# Fitting a helical minibinder to a PqqD family protein

The target, a PqqD family protein from Lachnospiraceae: MEIKMTRKGDFVLRQIADEYVLIPYGATAEKMNQVLTLSETAAFIYEQTGDAVSAKEIAKRLGKAYDMPAEEVQEDVNAVLETFRNYGILERV

The starting design, a minibinder of 87 residues: MTEEEGEEALDEFIELYEEAVELYKKLKKGKTKDPKILKRLNEVRKELIEANEQIAIYYKRLGVDAPELFKMKVEKVNEMYQEILNN

Predicted starting complex, target first:
Amino acid sequence: MEIKMTRKGDFVLRQIADEYVLIPYGATAEKMNQVLTLSETAAFIYEQTGDAVSAKEIAKRLGKAYDMPAEEVQEDVNAVLETFRNYGILERV
Amino acid sequence: MTEEEGEEALDEFIELYEEAVELYKKLKKGKTKDPKILKRLNEVRKELIEANEQIAIYYKRLGVDAPELFKMKVEKVNEMYQEILNN
């Protein structure tokens, strides 16, 4: 079964010094005013969700970026995507 | 205020904050307080406060307070500046 996520809400991802943050704007900001601090890996995963790609494809991209087999990072990708879903940043297609 | 204007204020805030951090590091590493660097840190600090005000205006037009992140970063830079003055 293929897990697919799409972006939900209006967020901008920015790097501020050594931090990566998701900042709500637009209609999303009317409902929440807190930023989410992301690890470098979580920020990379979020960047891949712009095209509504599968968790399997994201793991391939992450593995390629860090010179690791996709299967070794798949569990981490799935966990990060589920965390984003729980926060209302992504939704399952 | 448009989303583009809001993003411009955000990016300006980030650039100013990062410059303030770098200026602070230079002042902490040096054996004496370089007056040019100290003056620039204070200028950047004031510009950061103005950028934060623009960010607050953007969110106020949406009917909410700006995320606390921005206020906390301004407070951090104010603390950096005061620490340098007191040493």

## The site

The target offers a set of strands bordered by loops and a bit of helix. Its Val12, Ile16, Val21 and Ile23 provide a nonpolar surface, which Val35 extends from a loop. Among these sit the charged Arg14 and Glu19, and the target's backbone is available for hydrogen bonding at Ala17, Pro24 and Gly26.

The binder meets this surface with three helices. Helix 1 runs from target Tyr25 past Arg14 to Ile16 and Ala17. The end of helix 2 rests on the target loop around Gly26, and the binder loop that follows passes over target Ala29, Glu30, Asn33 and Val35. Helix 3 returns to the strands and reaches target Glu19.

All structures here are predicted, and designs are ranked by a computational score, not by experiment. Each variant is made from the best design so far and compared with it. In the close-ups, the old side chain is gray, the new one orange and the target's residues blue.

## Around the target's Tyr25 and Asn33 loops

The first trial combines E3M and D11F in helix 1. Binder Glu3 lay against target Tyr25, while binder Asp11 formed a salt bridge with target Arg14. The variant ranked worse. It had no confident pose, so there are no new contacts to read. Phenylalanine cannot supply the negative charge that paired with the arginine, which is a plausible cause, but the effects of the two edits cannot be separated.

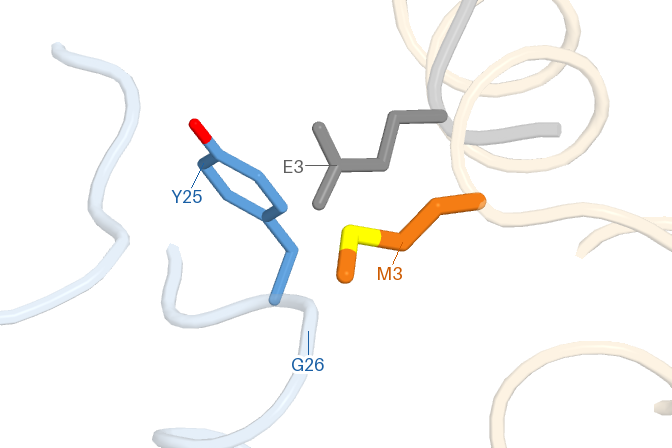
The E3M edit, with target Tyr25 and Gly26. Only one of the repeated predictions is pictured each time, with dashes for its possible hydrogen bonds; a bond that most other predictions lack is treated as absent in the text.

P67N changes the binder loop leading into helix 3, where the proline rested on target Asn33 and Val35. This ranked far worse, and the prediction again gave no confident pose. Proline restricts the backbone and presents a small nonpolar ring, whereas asparagine is more flexible and polar. The edit may therefore have removed both a packing surface and the loop shape that positions the next helix.

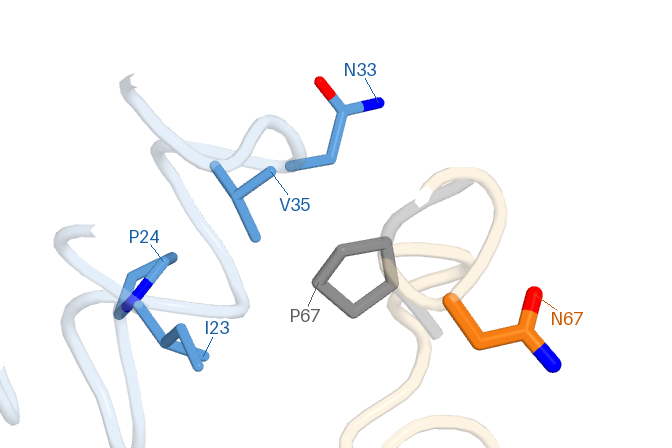
The P67N edit, with target Ile23, Pro24, Asn33 and Val35.

E3I and Y58W alter two binder residues that both touched target Tyr25. Tyr58 also made a hydrogen bond to the backbone of target Gly26. The pair ranked about the same. Ile3 and Trp58 each kept the contact with the target's tyrosine, the hydrogen bond disappeared, and binder Glu7 picked up packing on target Val12. Either this corner is tolerant, or small gains and losses canceled.

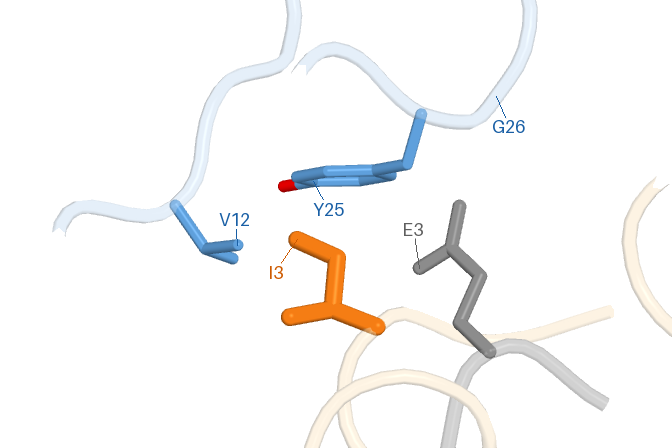
The E3I edit, with target Val12, Tyr25 and Gly26.

Next, D11E lengthens the binder acid paired with target Arg14, while P67R replaces the proline lying on target Asn33 and Val35. The result ranked far worse, with no confident pose. Since replacing Pro67 alone had a similar effect, the long, charged arginine is the natural suspect. Glutamate keeps the charge at position 11, but this pairing cannot tell us whether its extra length is tolerated.

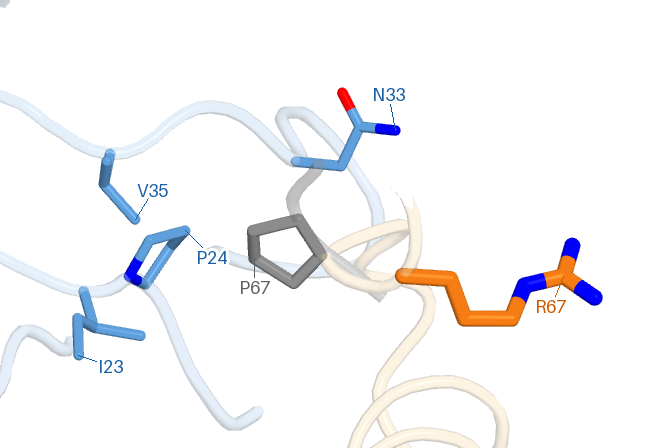
The P67R edit, with the variant laid onto the earlier design's pose and target Ile23, Pro24, Asn33 and Val35 drawn.

E3D shortens the binder glutamate beside target Tyr25 by one carbon and keeps its charge. The design ranked about the same. Asp3 still leaned on the tyrosine, as glutamate and isoleucine had. This contact, close to the binder's N terminus, seems to ask little of the side chain's exact shape.

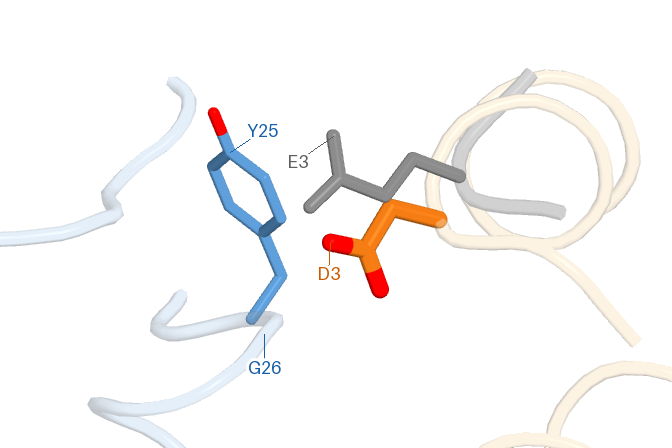
The E3D edit, with target Tyr25 and Gly26.

L62I swaps leucine for its isomer at the end of helix 2, where the binder covers target Gly26. The ranking was essentially unchanged, and Ile62 covered the same residue. Glycine has no side chain to fit around, so either branching pattern can probably lie against its backbone.

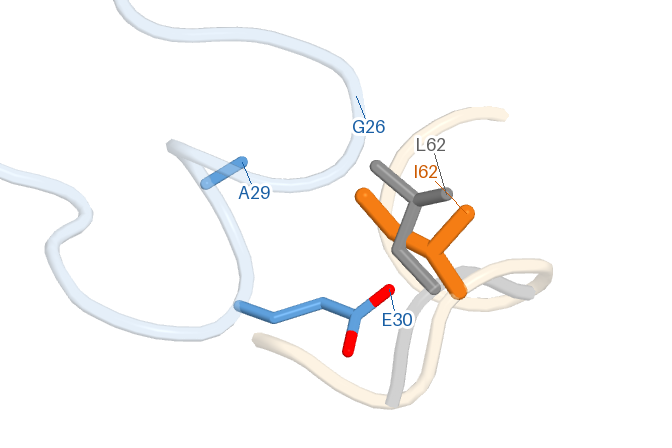
The L62I edit, with target Gly26, Ala29 and Glu30.

Y58M removes the binder tyrosine that packed on target Tyr25 and hydrogen bonded to the backbone of target Gly26. It ranked about the same, although Met58 made no consistent contact with the target. The tyrosine's interactions look convincing in a structure, yet they apparently contribute little to the ranking. Seeing a contact is not enough to know that a design depends on it.

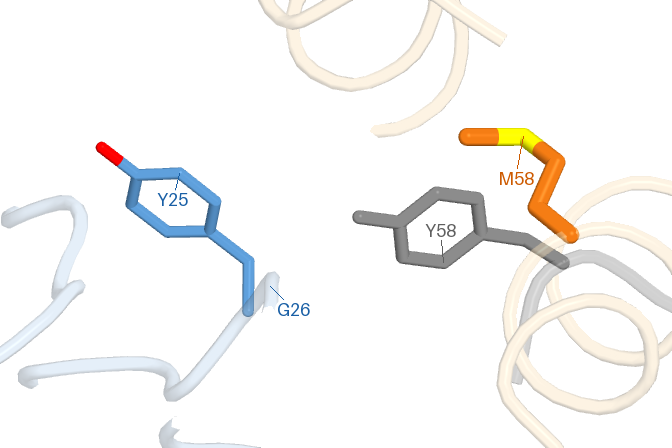
The Y58M edit, with target Tyr25 and Gly26.

## The strands around target Ile16 and Glu19

L69Y puts a larger, aromatic side chain near the start of helix 3, where binder Leu69 touched target Val35. The variant ranked far better and became the running best. Tyr69 kept that contact, extended across target Ile16 and Val21, and formed a hydrogen bond with target Glu19. Elsewhere, binder Val64 lost its packing on target Ala29.

Tyrosine seems to suit this spot because the surface is mixed. Its ring can cover nonpolar side chains that leucine did not reach, and its hydroxyl can meet the acid at their edge.

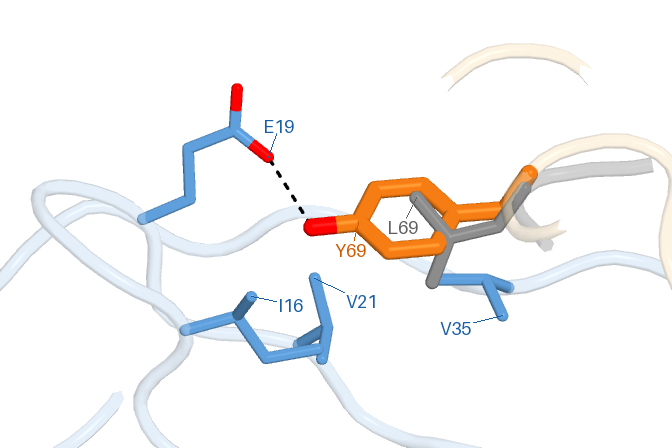
The L69Y edit, with target Ile16, Glu19, Val21 and Val35.

E18F replaces a helix 1 glutamate that packed against target Ala17 and hydrogen bonded to its backbone. This ranked worse. Phe18 barely grazed the alanine, which binder Tyr17 now contacted. Farther away, binder Glu7 lost its salt bridge to target Arg14, and binder Leu62 came off target Gly26. A phenyl ring cannot replace the glutamate's backbone hydrogen bond, and that is a likely reason for the drop.

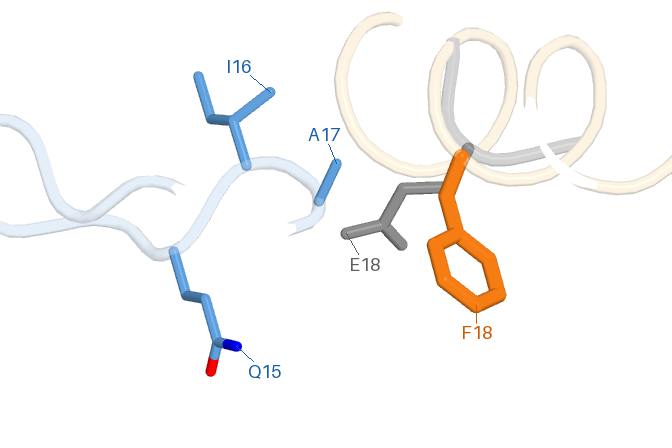
The E18F edit, with target Gln15, Ile16 and Ala17.

Y17V and E68K were tried together. Binder Tyr17 lay on target Ile16, while binder Glu68 only brushed target Asn33. The variant ranked far worse. Val17 still reached the isoleucine, and Lys68 had no lasting contact with the target, so the contacts alone do not explain the fall. Losing the ring's bulk could matter, as could valine's poor fit to a helix or the charge reversal, but neither edit was tested alone.

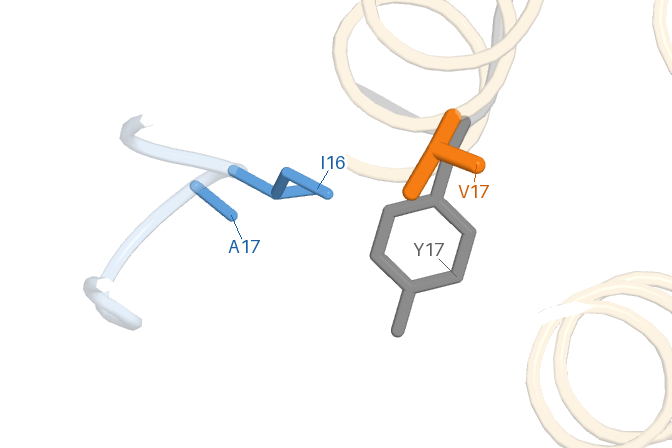
The Y17V edit, with target Ile16 and Ala17.

I14V trims one carbon from a binder isoleucine that sat against target Arg14 and Ile16. It ranked far worse. Val14 stayed on the target's isoleucine but no longer reached the arginine. Added packing of binder Leu10 on target Arg14, and of binder Tyr17 on target Ala17, did not compensate. So large a response to so small an edit suggests a closely fitted spot in the middle of helix 1.

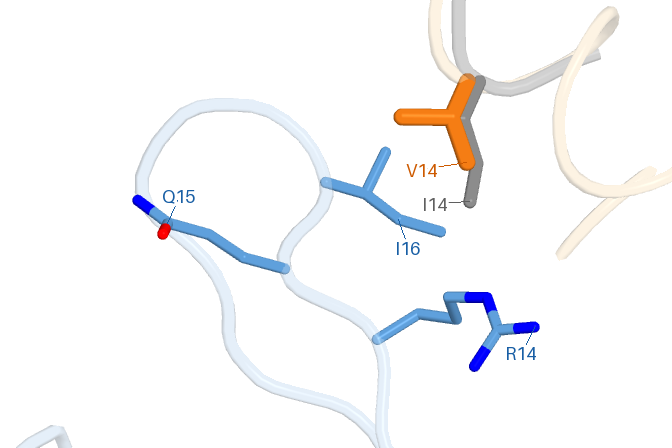
The I14V edit, with target Arg14, Gln15 and Ile16.

K73P exchanges the helix 3 lysine that formed a salt bridge with target Glu19. The design ranked far worse, and Pro73 found no steady partner on the target. Besides removing the charge, proline lacks the backbone NH that a helix uses for its own hydrogen bonds, so it may disturb the segment carrying binder Tyr69 and Phe70. Either effect could account for the result.

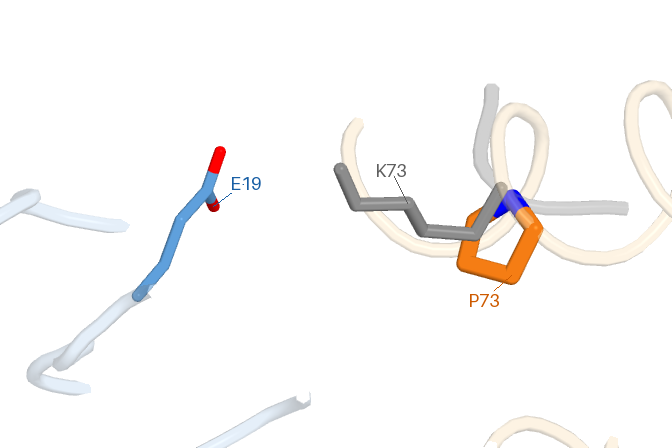
The K73P edit, with target Glu19.

## Along helix 1, from target Val12 to Ala17

E7L puts a nonpolar side chain in place of binder Glu7, which made a salt bridge with target Arg14. This ranked better and became the running best. Leu7 gave up the salt bridge and settled on target Val12. Exposed ion pairs often contribute little because water competes for both partners, so covering the valine may be a better use of the position. Binder Asp11 also remained available to pair with the arginine.

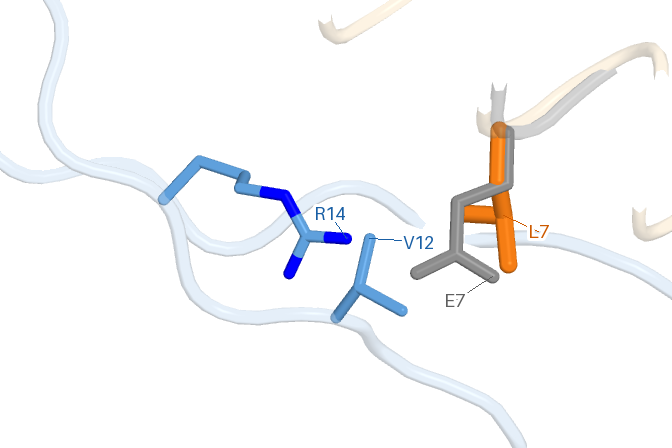
The E7L edit, with target Val12 and Arg14.

E18D came with R61S. Binder Glu18 packed on target Ala17 and bonded to its backbone, whereas binder Arg61, in helix 2, had no regular contact with the target. The pair ranked better and took over as the running best. Asp18 kept the hydrogen bond without the packing, and Ser61 made no steady contact either. Binder Leu7 now also touched target Tyr25, and binder Tyr17 reached target Ala17.

A shorter acid might let helix 1 sit closer to the target. However, the serine could act indirectly, so the credit belongs to the pair.

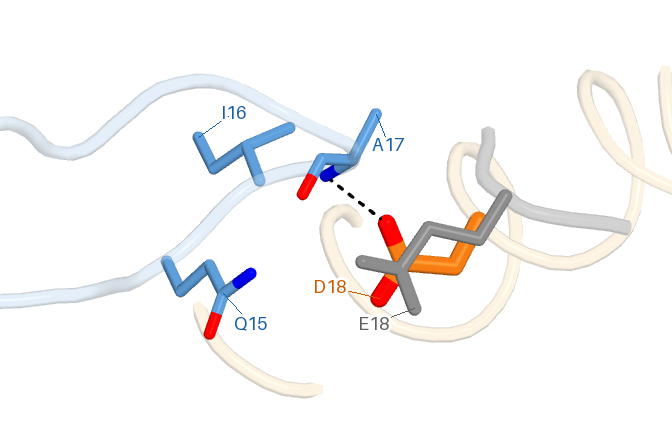
The E18D edit, with target Gln15, Ile16 and Ala17.

D18N turns the binder aspartate bonded to the backbone of target Ala17 into a neutral amide of similar size. It ranked about the same, leaving the aspartate design in place. Asn18 made a hydrogen bond to the same backbone, which suggests that the ability to form this bond matters more here than a negative charge.

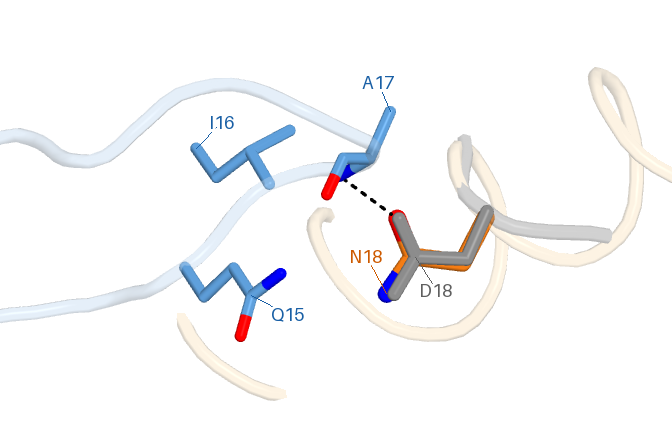
The D18N edit, with target Gln15, Ile16 and Ala17.

I14F places an aromatic ring where binder Ile14 met target Arg14 and Ile16. The variant ranked worse. Phe14 kept those partners and added target Ile23, but binder Tyr17 lost target Ala17 and binder Tyr69 lost target Ile16. The larger ring probably crowds the interface, making its own new contact at the expense of its neighbors.

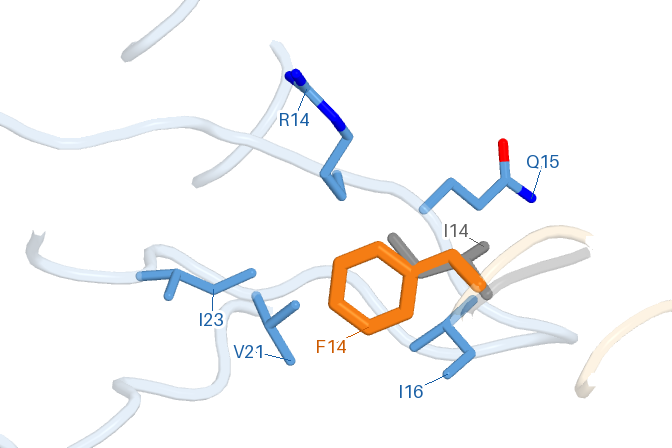
The I14F edit, with target Arg14, Gln15, Ile16, Val21 and Ile23.

D18L offers a nonpolar side chain of roughly aspartate's shape, at the point where the binder hydrogen bonds to the backbone of target Ala17. This ranked worse. Leu18 packed on target Ile16 and Ala17 but could not make the bond, and binder Tyr17 lost its contact with the alanine. Together with the phenylalanine result, this points to a preference for a polar side chain at position 18, despite the nonpolar target residues nearby.

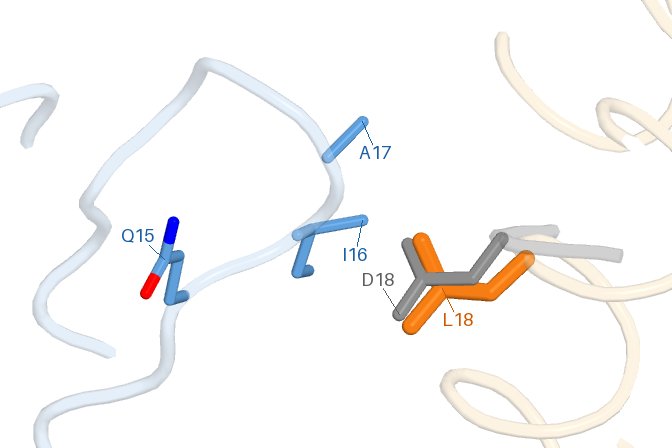
The D18L edit, with target Gln15, Ile16 and Ala17.

## The rim and the center

A66N adds a polar amide to the binder loop, where Ala66 only just touched target Asn33. The ranking stayed about the same. Asn66 was just as marginal a contact, while binder Tyr58 regained packing on target Tyr25. Position 66 probably faces mostly solvent, which would explain why it accepts an asparagine when neighboring position 67 did not.

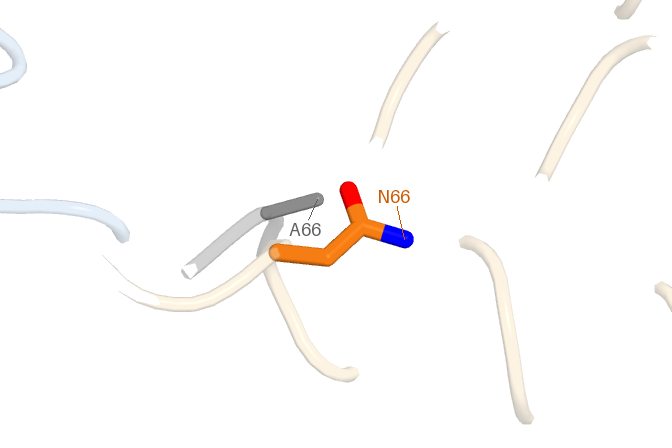
The A66N edit, with no target residue close enough to be drawn.

I14H brings a polar ring to the binder position that packs on target Arg14 and Ile16. It ranked far worse. His14 still touched both, but binder Leu7 left target Val12, binder Tyr17 left target Ala17, and binder Tyr69 lost its hydrogen bond to target Glu19. A flat ring with nitrogens that need partners is likely a poor substitute for isoleucine here, and the scattered losses suggest that it changes how the whole binder sits.

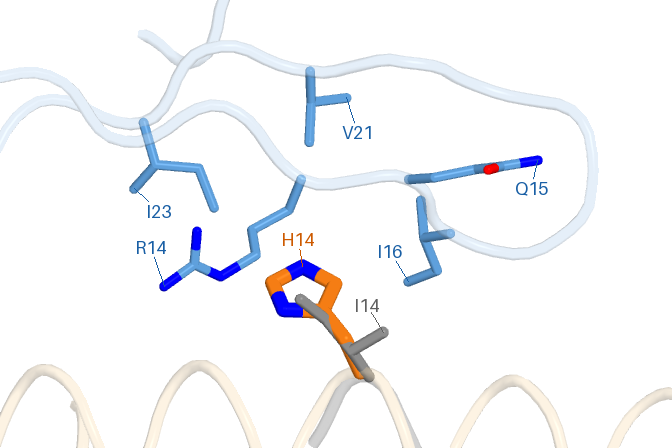
The I14H edit, with target Arg14, Gln15, Ile16, Val21 and Ile23.

## The whole interface

The best design overall carries E7L, E18D, R61S and L69Y. It ranked far better than the start, and its interface is predicted with confidence.

Its sequence: MTEEEGLEALDEFIELYDEAVELYKKLKKGKTKDPKILKRLNEVRKELIEANEQIAIYYKSLGVDAPEYFKMKVEKVNEMYQEILNN

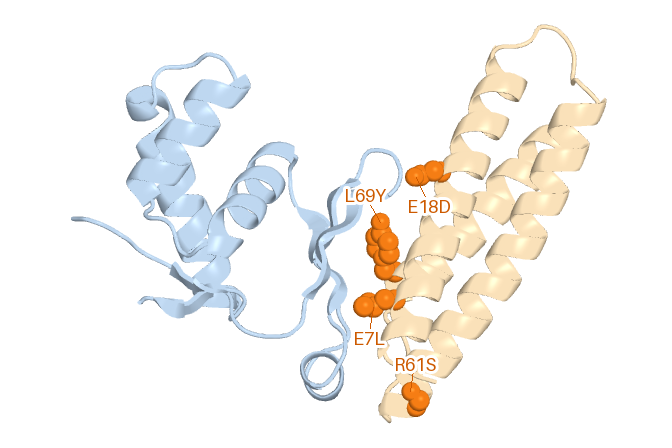
The whole final complex, with the target in pale blue, the binder in pale orange and the side chains that differ from the start as orange spheres.

## What this target wants from a binder

The predictions favor well-fitted nonpolar packing on the target's strands. Binder position 14 was especially selective: isoleucine, lying on target Arg14 and Ile16, outranked smaller, larger and more polar replacements. Position 69 favors tyrosine, which spans target Ile16, Val21 and Val35 and bonds to Glu19, and position 7 favors leucine against target Val12. Binder Leu10 and Phe70 complete this surface on target Ile23, though neither was varied.

Polar side chains are favored where they have a specific partner. At binder position 18, aspartate and asparagine both reach the backbone of target Ala17. Binder Asp11 and Lys73 pair with target Arg14 and Glu19 and are sensible to keep, as is Tyr17, although the trials that changed them each allow more than one explanation. Proline is favored at binder position 67, while positions 3, 58, 62 and 66 leave room for variation.

The changes to avoid, going by these rankings, are resizing binder Ile14 or making it polar, replacing Pro67, putting a proline inside helix 3, and trading the backbone hydrogen bond at position 18 for a nonpolar side chain.